# Swapping residues in a nanobody against a PaaI family thioesterase

The target was a PaaI family thioesterase from Actinomycetaceae: MAEEDNGPDRAEHAEAMQTSALPPEEEPRSVANALAQKLGIAAVWVSPEKAVFTMPVRGNTQVVGFLHGGATAALCENAASAAANAHAWKQGKVAVGTDISVSHLRPTSKGSVTATAEASLLGRRRTVHKVAVHDERGRLIATALVSNMIVEATY

The starting nanobody, numbered sequentially along its chain, was: QVQLVESGGGPVEAGGSLRLSCAASGRGFSNYDIAWFRQAPGKEREFLSVLSWQYGFTSIADSVKGRFTMSRDPAKITVYLQMNGLKPEDTAVYYCAAREIRLISPGKVRVTYVDWGQGTQVTVSS

Co-folded model of the target and the binder:
Amino acid sequence: MAEEDNGPDRAEHAEAMQTSALPPEEEPRSVANALAQKLGIAAVWVSPEKAVFTMPVRGNTQVVGFLHGGATAALCENAASAAANAHAWKQGKVAVGTDISVSHLRPTSKGSVTATAEASLLGRRRTVHKVAVHDERGRLIATALVSNMIVEATY
Amino acid sequence: QVQLVESGGGPVEAGGSLRLSCAASGRGFSNYDIAWFRQAPGKEREFLSVLSWQYGFTSIADSVKGRFTMSRDPAKITVYLQMNGLKPEDTAVYYCAAREIRLISPGKVRVTYVDWGQGTQVTVSS
């Protein structure tokens, strides 16, 4: 019934090393949830301690052509939620967002923005991440504080 | 609806290894987690592991941690369960299942296994 032998040689080459506590840097990947897809949000890096996500300004603007603050908030939530879930999955649990506070510091009208979420707390029952959002010129355009609760799933 | 097909089961001697495959298809498969369960004769179904398709995170049940691991092949839309150091008590039908997570209310999440494969038999001889 077994179709292929998955002996040590193949497993070793496919999995290379047992050392990665953080995913390797890769090309930005589309994020599966529907809101992230509508906004063009992409993941660059995800770990419990840090997540890096990008989003285009085009298609996410308010009426006068600047990046919509709500889109920036969605970007921050996505980055922090991914990091929180990376933490929760190590415990066999899931993370659910509880709070987000965003301060919008500078407008931007073109290119892409990058959110960097960094952990302030990786606890058993909750996480807190600080998020900084920069434009392509490296200017800080927003900051956020995002909290998640770590919960058992019910059936 | 996600369609799941397991393969790779069969007889194996104690101490041996097997790799089970779960091929997924259907619309929206990337929105689900893929889990492995097993059911030995006369016992209830036991959770073994789950993989987040979106991010590749895995979680492994304590009972098999260190012996079983999960991985995926995005090109083949397939998840794997690598089982090493097999024991007679690992004899069971192994199932993969699609897991959906829904927020029910603030702070409360429900997990539902919405689709199941037919199962593949693993038999570990002494």

All structures here were computed, and every verdict on binding came from a prediction of interface quality, not from a measurement.

## Round 1: p.Tyr55Leu and p.Gly107Ile

The swaps p.Tyr55Leu in CDR2 and p.Gly107Ile in CDR3 scored below the starting nanobody, which stayed on as the parent sequence. One replaced an aromatic ring with an aliphatic group, and the other put a branched side chain on a flexible backbone position. Neither design had a reliable placement on the target, so contacts could not explain the difference.

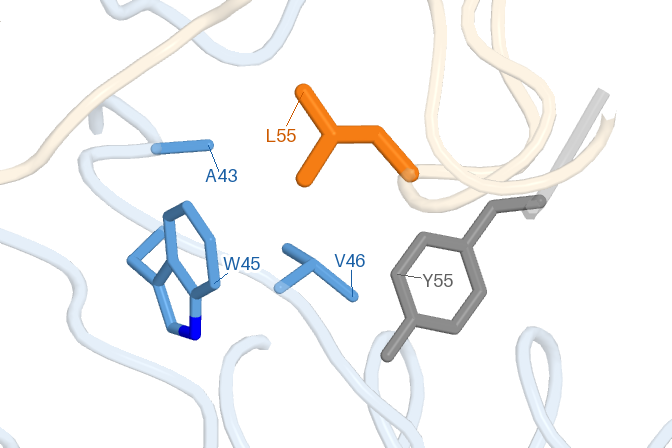
The p.Tyr55Leu swap near target Ala43, Trp45 and Val46, with the old binder laid onto the new pose (old side chain gray, new one orange, target residues blue). Here and below, any dashes link polar atoms that lie close in one sampled model; the text goes by what most predictions agree on, which may be fewer bonds.

## Round 2: p.Thr58Glu and p.Val109Trp

With p.Thr58Glu in CDR2 and p.Val109Trp in CDR3, predicted affinity fell. The pair added a negative charge to one loop and a bulky ring to the other, but the binding mode remained uncertain. Both were dropped.

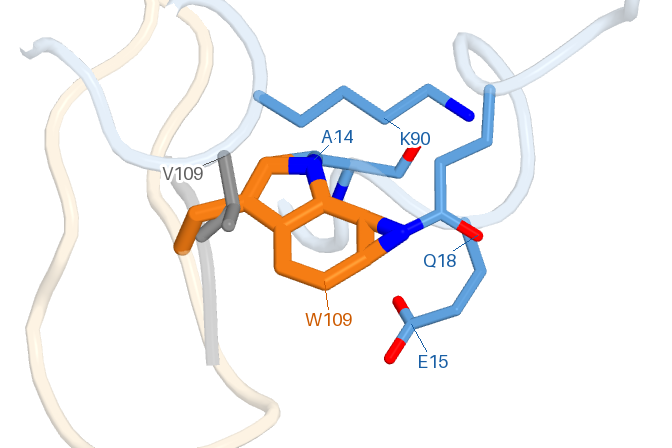
The p.Val109Trp swap with target Ala14, Glu15, Gln18 and Lys90, the old binder laid onto the new pose.

## Round 3: p.Tyr55Leu, p.Phe57Thr and p.Val109Arg

Combining p.Tyr55Leu and p.Phe57Thr in CDR2 with p.Val109Arg in CDR3 was computed to be unfavorable. CDR2 gave up two aromatic rings while CDR3 gained a positive charge. With no trustworthy complex to inspect, the cause stayed open, and the parent sequence was kept.

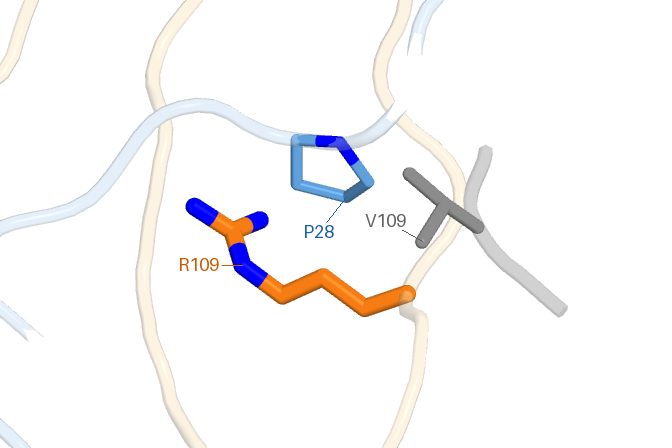
The p.Val109Arg swap and target Pro28, with the old binder laid onto the new pose.

## Round 4: p.Phe57Arg, p.Arg99Asn and p.Tyr113Leu

A variant carrying p.Phe57Arg in CDR2, plus p.Arg99Asn and p.Tyr113Leu in CDR3, scored below the parent sequence and was discarded. It effectively moved a positive charge between loops and removed two rings, without settling into a credible position on the target.

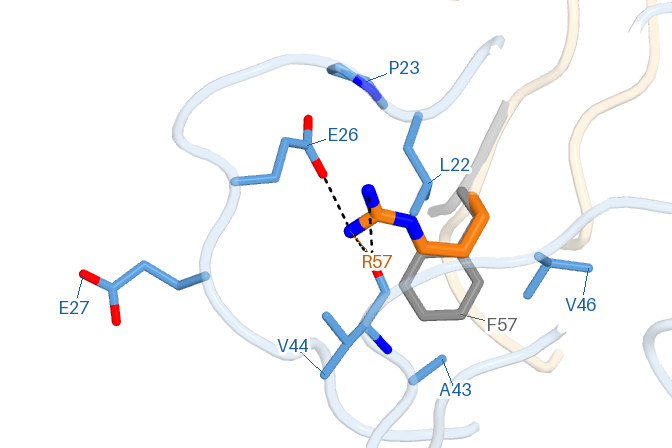
The p.Phe57Arg swap among target residues including Leu22, Glu26, Glu27 and Val46, with the old binder laid onto the new pose.

## Round 5: p.Leu103Ile, p.Gly107Leu and p.Val109Ile

Three CDR3 swaps, p.Leu103Ile, p.Gly107Leu and p.Val109Ile, lowered predicted affinity. They made the loop more hydrophobic overall, but the docking was still unresolved, and none was retained.

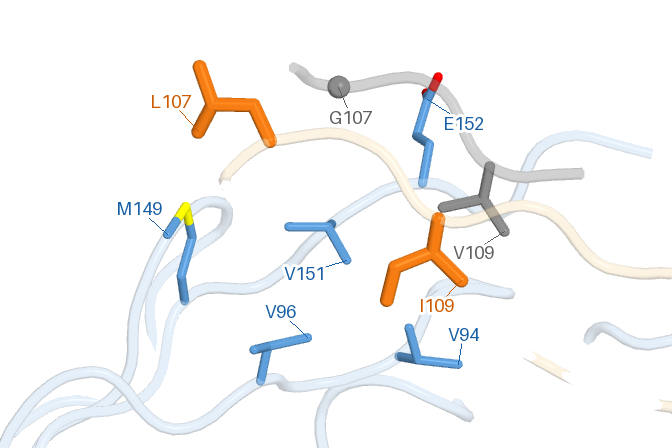
The p.Val109Ile and p.Gly107Leu swaps with target Val94, Val96, Met149, Val151 and Glu152, the old binder laid onto the new pose.

## Round 6: p.Leu51Gly, p.Ser59Asp and p.Ile101Val

The set of p.Leu51Gly and p.Ser59Asp in CDR2 and p.Ile101Val in CDR3 was computed to be unfavorable. It trimmed two hydrophobic side chains and added an acid. No dependable contacts emerged to account for the result, so the starting nanobody remained the parent sequence.

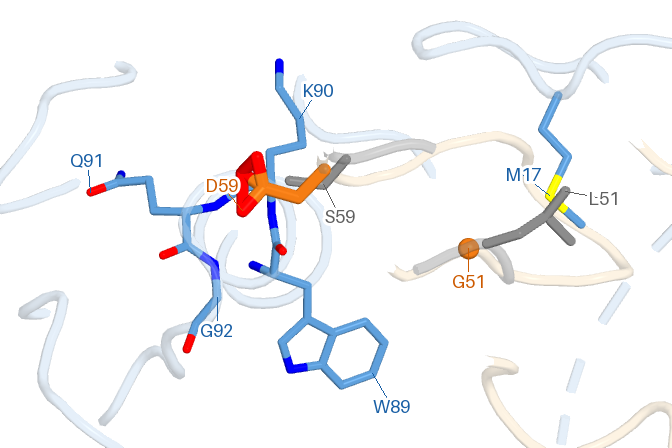
The p.Ser59Asp and p.Leu51Gly swaps near target Met17, Trp89, Lys90 and Gln91, with the old binder laid onto the new pose.

## Round 7: p.Ser30Val, p.Ser52Asn and p.Ile101Leu

With one swap per loop, p.Ser30Val in CDR1, p.Ser52Asn in CDR2 and p.Ile101Leu in CDR3, predicted affinity rose, and the variant became the parent sequence.

For the first time, the nanobody had a well-defined position. Its Val30 rested against Ala32 in a target loop, a natural pairing of small nonpolar groups. Its Asn52 lay against Trp89 on a target helix, whose broad ring can accommodate a flat amide. Leu101 only grazed the target's Val94 and Ala153. Because the swaps arrived together, none could take the credit alone.

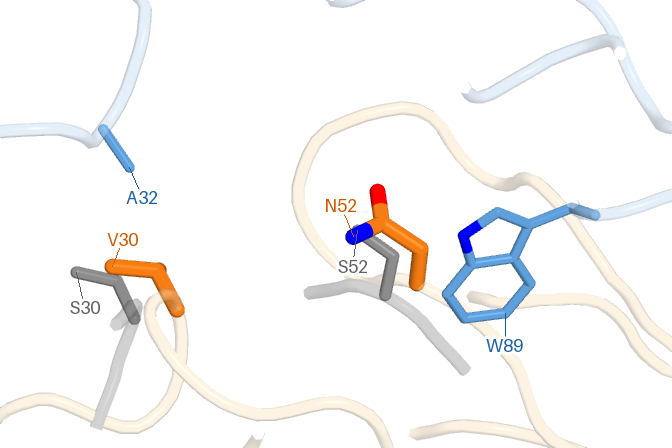
The p.Ser52Asn and p.Ser30Val swaps with target Ala32 and Trp89.

## Round 8: p.Val50Arg and p.Tyr113Phe

Predicted affinity fell sharply with p.Val50Arg in CDR2 and p.Tyr113Phe in CDR3. In the parent sequence, Val50 had leaned on the target's Trp89 and Tyr113 on its Tyr155, but the variant had no reliable placement. Forcing a long, charged arginine into a compact nonpolar contact seemed a likelier problem than losing a hydroxyl, though the two were not separated. Both were rejected.

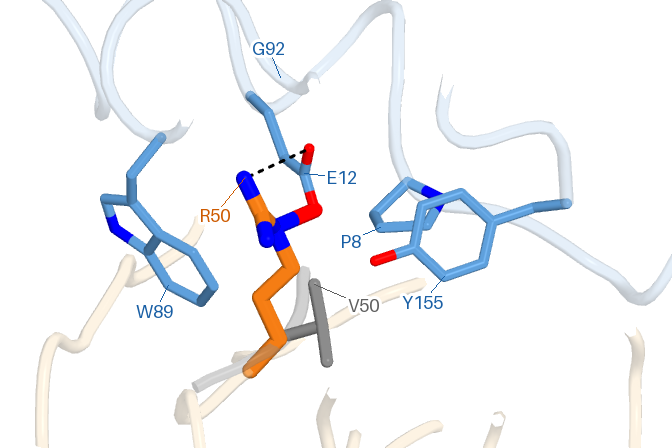
The p.Val50Arg swap with target Pro8, Glu12, Trp89, Gly92 and Tyr155.

## Round 9: p.Asp33Asn and p.Leu51Arg

The pair p.Asp33Asn in CDR1 and p.Leu51Arg in CDR2 scored far below the parent sequence and was set aside. The nanobody's Asp33 had sat against target Trp89, with Leu51 just brushing it. Afterward, the binding mode was uncertain. Removing a negative charge and adding a positive one may have disturbed the loops around that ring.

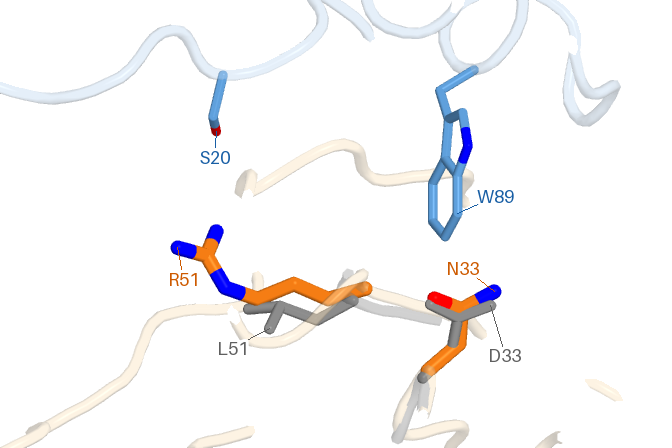
The p.Leu51Arg and p.Asp33Asn swaps near target Ser20 and Trp89, with the variant laid onto the earlier design's pose.

## Round 10: p.Asp33Thr, p.Thr58Asn and p.Ser59Ala

Together, p.Asp33Thr in CDR1 and p.Thr58Asn and p.Ser59Ala in CDR2 were computed to be strongly unfavorable. All three original residues had met target Trp89: Asp33 pressed against it, Ser59 hydrogen-bonded to its backbone, and Thr58 skimmed it along with target Gln18, Thr19 and Ser20. Alanine has no hydroxyl to offer such a bond, but any of the swaps might have cost the variant its defined pose. The parent sequence stood.

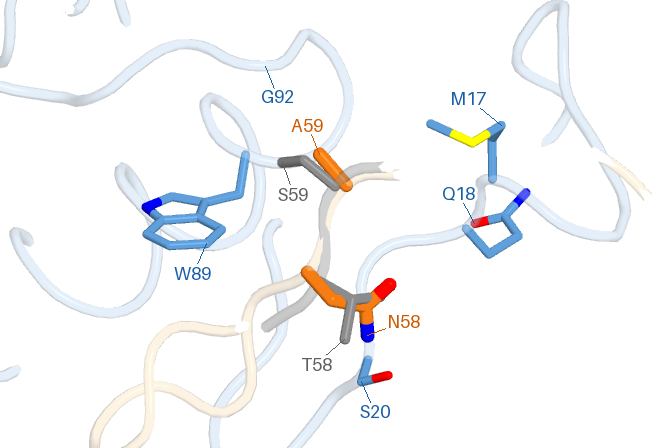
The p.Thr58Asn and p.Ser59Ala swaps near target Met17, Gln18, Ser20 and Trp89, with the variant laid onto the earlier design's pose.

## Round 11: p.Val30Ile and p.Asn52His

Introducing p.Val30Ile in CDR1 and p.Asn52His in CDR2 brought a steep fall in predicted affinity. The nanobody's Val30 and Asn52 had fitted against target Ala32 and Trp89, respectively, whereas their larger replacements gave no convincing complex. One or both sites may have had little spare room. Neither swap was kept.

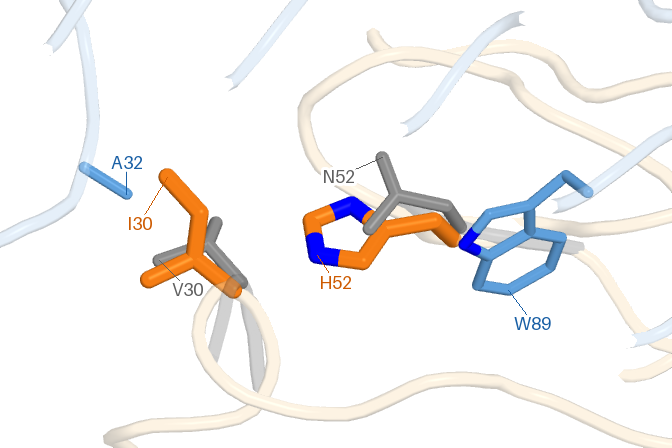
The p.Val30Ile and p.Asn52His swaps with target Ala32 and Trp89, the variant laid onto the earlier design's pose.

## Round 12: p.Asn31Leu and p.Leu103Tyr

The swaps p.Asn31Leu in CDR1 and p.Leu103Tyr in CDR3 were computed to be favorable, and both entered the parent sequence.

Two glancing contacts became firmer. The nanobody's Asn31 had only just reached target Ala32, while Leu31 nestled against it. Likewise, Tyr103 lay against Val96 on a target strand, which Leu103 had merely brushed. Better coverage of these nonpolar spots plausibly outweighed the losses as the pose shifted: the nanobody's Gln54 stopped packing against target Ala32, and one hydrogen bond from its Val109 backbone to target Thr154 disappeared.

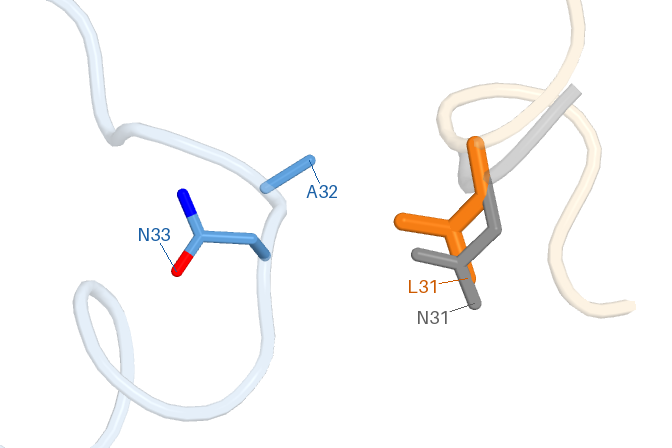
The p.Asn31Leu swap with target Ala32 and Asn33.

## Round 13: p.Arg99Ile and p.Arg110Glu

A CDR3 variant with p.Arg99Ile and p.Arg110Glu scored far below the parent sequence and was not carried forward. Arg99 had rested on target Trp89, whereas Ile99 met target Tyr155. Arg110 had lightly touched target Thr154, and Glu110 found no consistent partner.

The nanobody shifted, bringing its Phe47 and Val50 onto Tyr155 too. However, its Val109 and Val111 both lost their backbone-to-backbone hydrogen bonds with target Thr154. The extra hydrophobic contact apparently could not make up for losing this strand-like pairing.

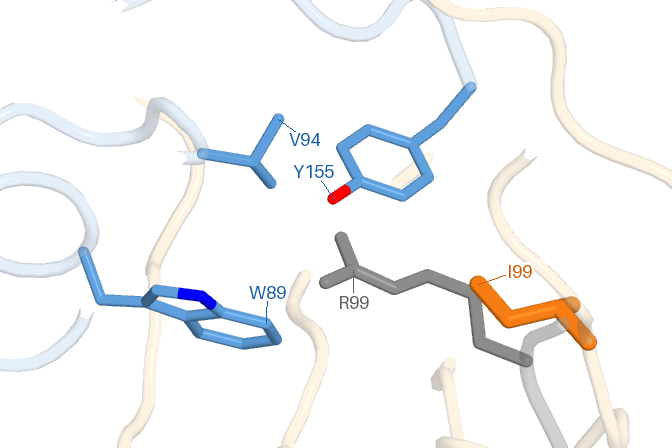
The p.Arg99Ile swap with target Trp89, Val94 and Tyr155.

## Round 14: p.Ser59Tyr and p.Tyr113Ile

Predicted affinity rose with p.Ser59Tyr in CDR2 and p.Tyr113Ile in CDR3, making this variant the parent sequence.

The nanobody's Ser59 had hydrogen-bonded to the backbone of target Trp89. Tyr59 instead lay against target Gln91 and Gly92, where glycine's lack of a side chain may have let the ring sit close. Ile113 kept the contact that Tyr113 had made with target Tyr155, so a ring was not essential there. The pose moved and the nanobody's Arg99 left Trp89, suggesting that neither this contact nor the serine's hydrogen bond was indispensable.

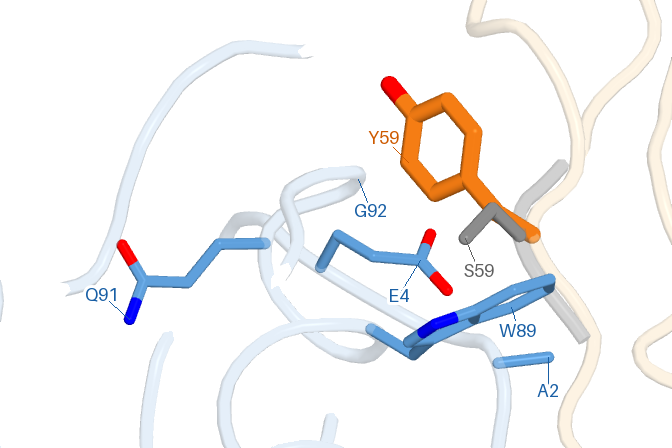
The p.Ser59Tyr swap with target residues including Trp89, Gln91 and Gly92.

## Round 15: p.Phe57His and p.Gly107Gln

The combination of p.Phe57His in CDR2 and p.Gly107Gln in CDR3 was computed to be strongly unfavorable, and the parent sequence was retained. The nanobody's Phe57 had sat between target Val46 on a strand and Asn85, Ala86 and Trp89 on a helix, while Gly107 had grazed target Met149 and Val151. The variant could not be placed with confidence. Polar histidine may have suited that largely hydrophobic site poorly, or glutamine may have crowded or stiffened CDR3.

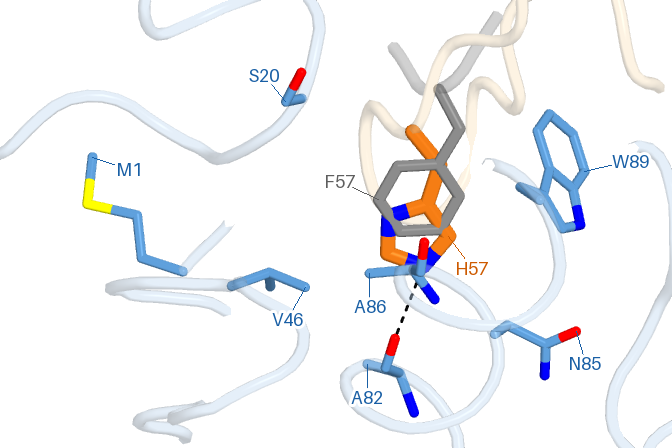
The p.Phe57His swap among target residues including Val46, Ala82, Asn85, Ala86 and Trp89.

## The final sequence

The best design came from round 14. It scored far above the start and had a confidently predicted interface, carrying p.Ser30Val, p.Asn31Leu, p.Ser52Asn, p.Ser59Tyr, p.Ile101Leu, p.Leu103Tyr and p.Tyr113Ile.

Its sequence was: QVQLVESGGGPVEAGGSLRLSCAASGRGFVLYDIAWFRQAPGKEREFLSVLNWQYGFTYIADSVKGRFTMSRDPAKITVYLQMNGLKPEDTAVYYCAARELRYISPGKVRVTIVDWGQGTQVTVSS

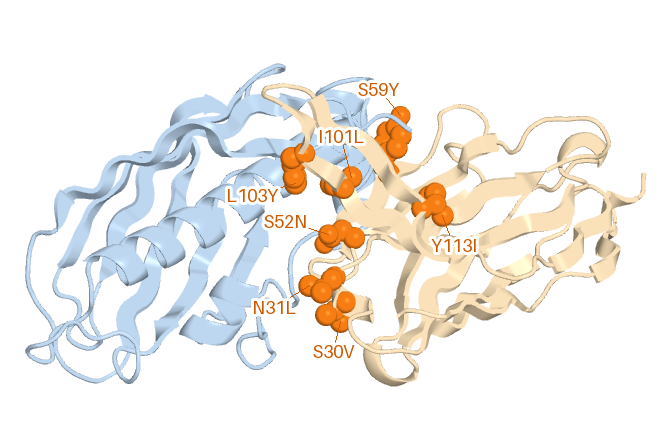
The whole final complex, with the target pale blue, the binder pale orange and the side chains that differ from the start as orange spheres.

## What this target wants from a binder

The predictions favored close, mostly nonpolar packing supported by backbone hydrogen bonds. Since swaps always came in groups, the preferences at single positions remain inferences.

Around target Trp89, the favored binder residues were the compact Asp33, Val50 and Asn52, along with aromatic Phe57, which also reached target Val46, Asn85 and Ala86. Two more binder rings flanked these: Tyr55 on target Val46, Phe53 and Ala82, and Tyr59 on target Gln91 and Gly92. At target Ala32, the models favored aliphatic Val30 and Leu31, with the binder's polar Gln54 hydrogen-bonding to the target backbone at Ser30 and Ala32.

In CDR3, hydrophobic Leu101 and Tyr103 covered target Val94 and Val96. The binder's Val109 and Val111 paired their backbones with target Thr154 and laid their side chains along the surrounding residues, while its Ile113 and framework Phe37 met target Tyr155. One possible weakness went untested: the binder's Arg72 sat near the like-charged target Arg29.

The predictions argued against breaking the Thr154 pairing or putting arginine at binder positions 50 and 51. Every variant that replaced the binder's Asp33, Tyr55, Phe57, Gly107 or Val109 also scored lower, as did the one enlarging Val30 and Asn52. What they favored was keeping that core and adding nonpolar contact where the binder had only brushed the target.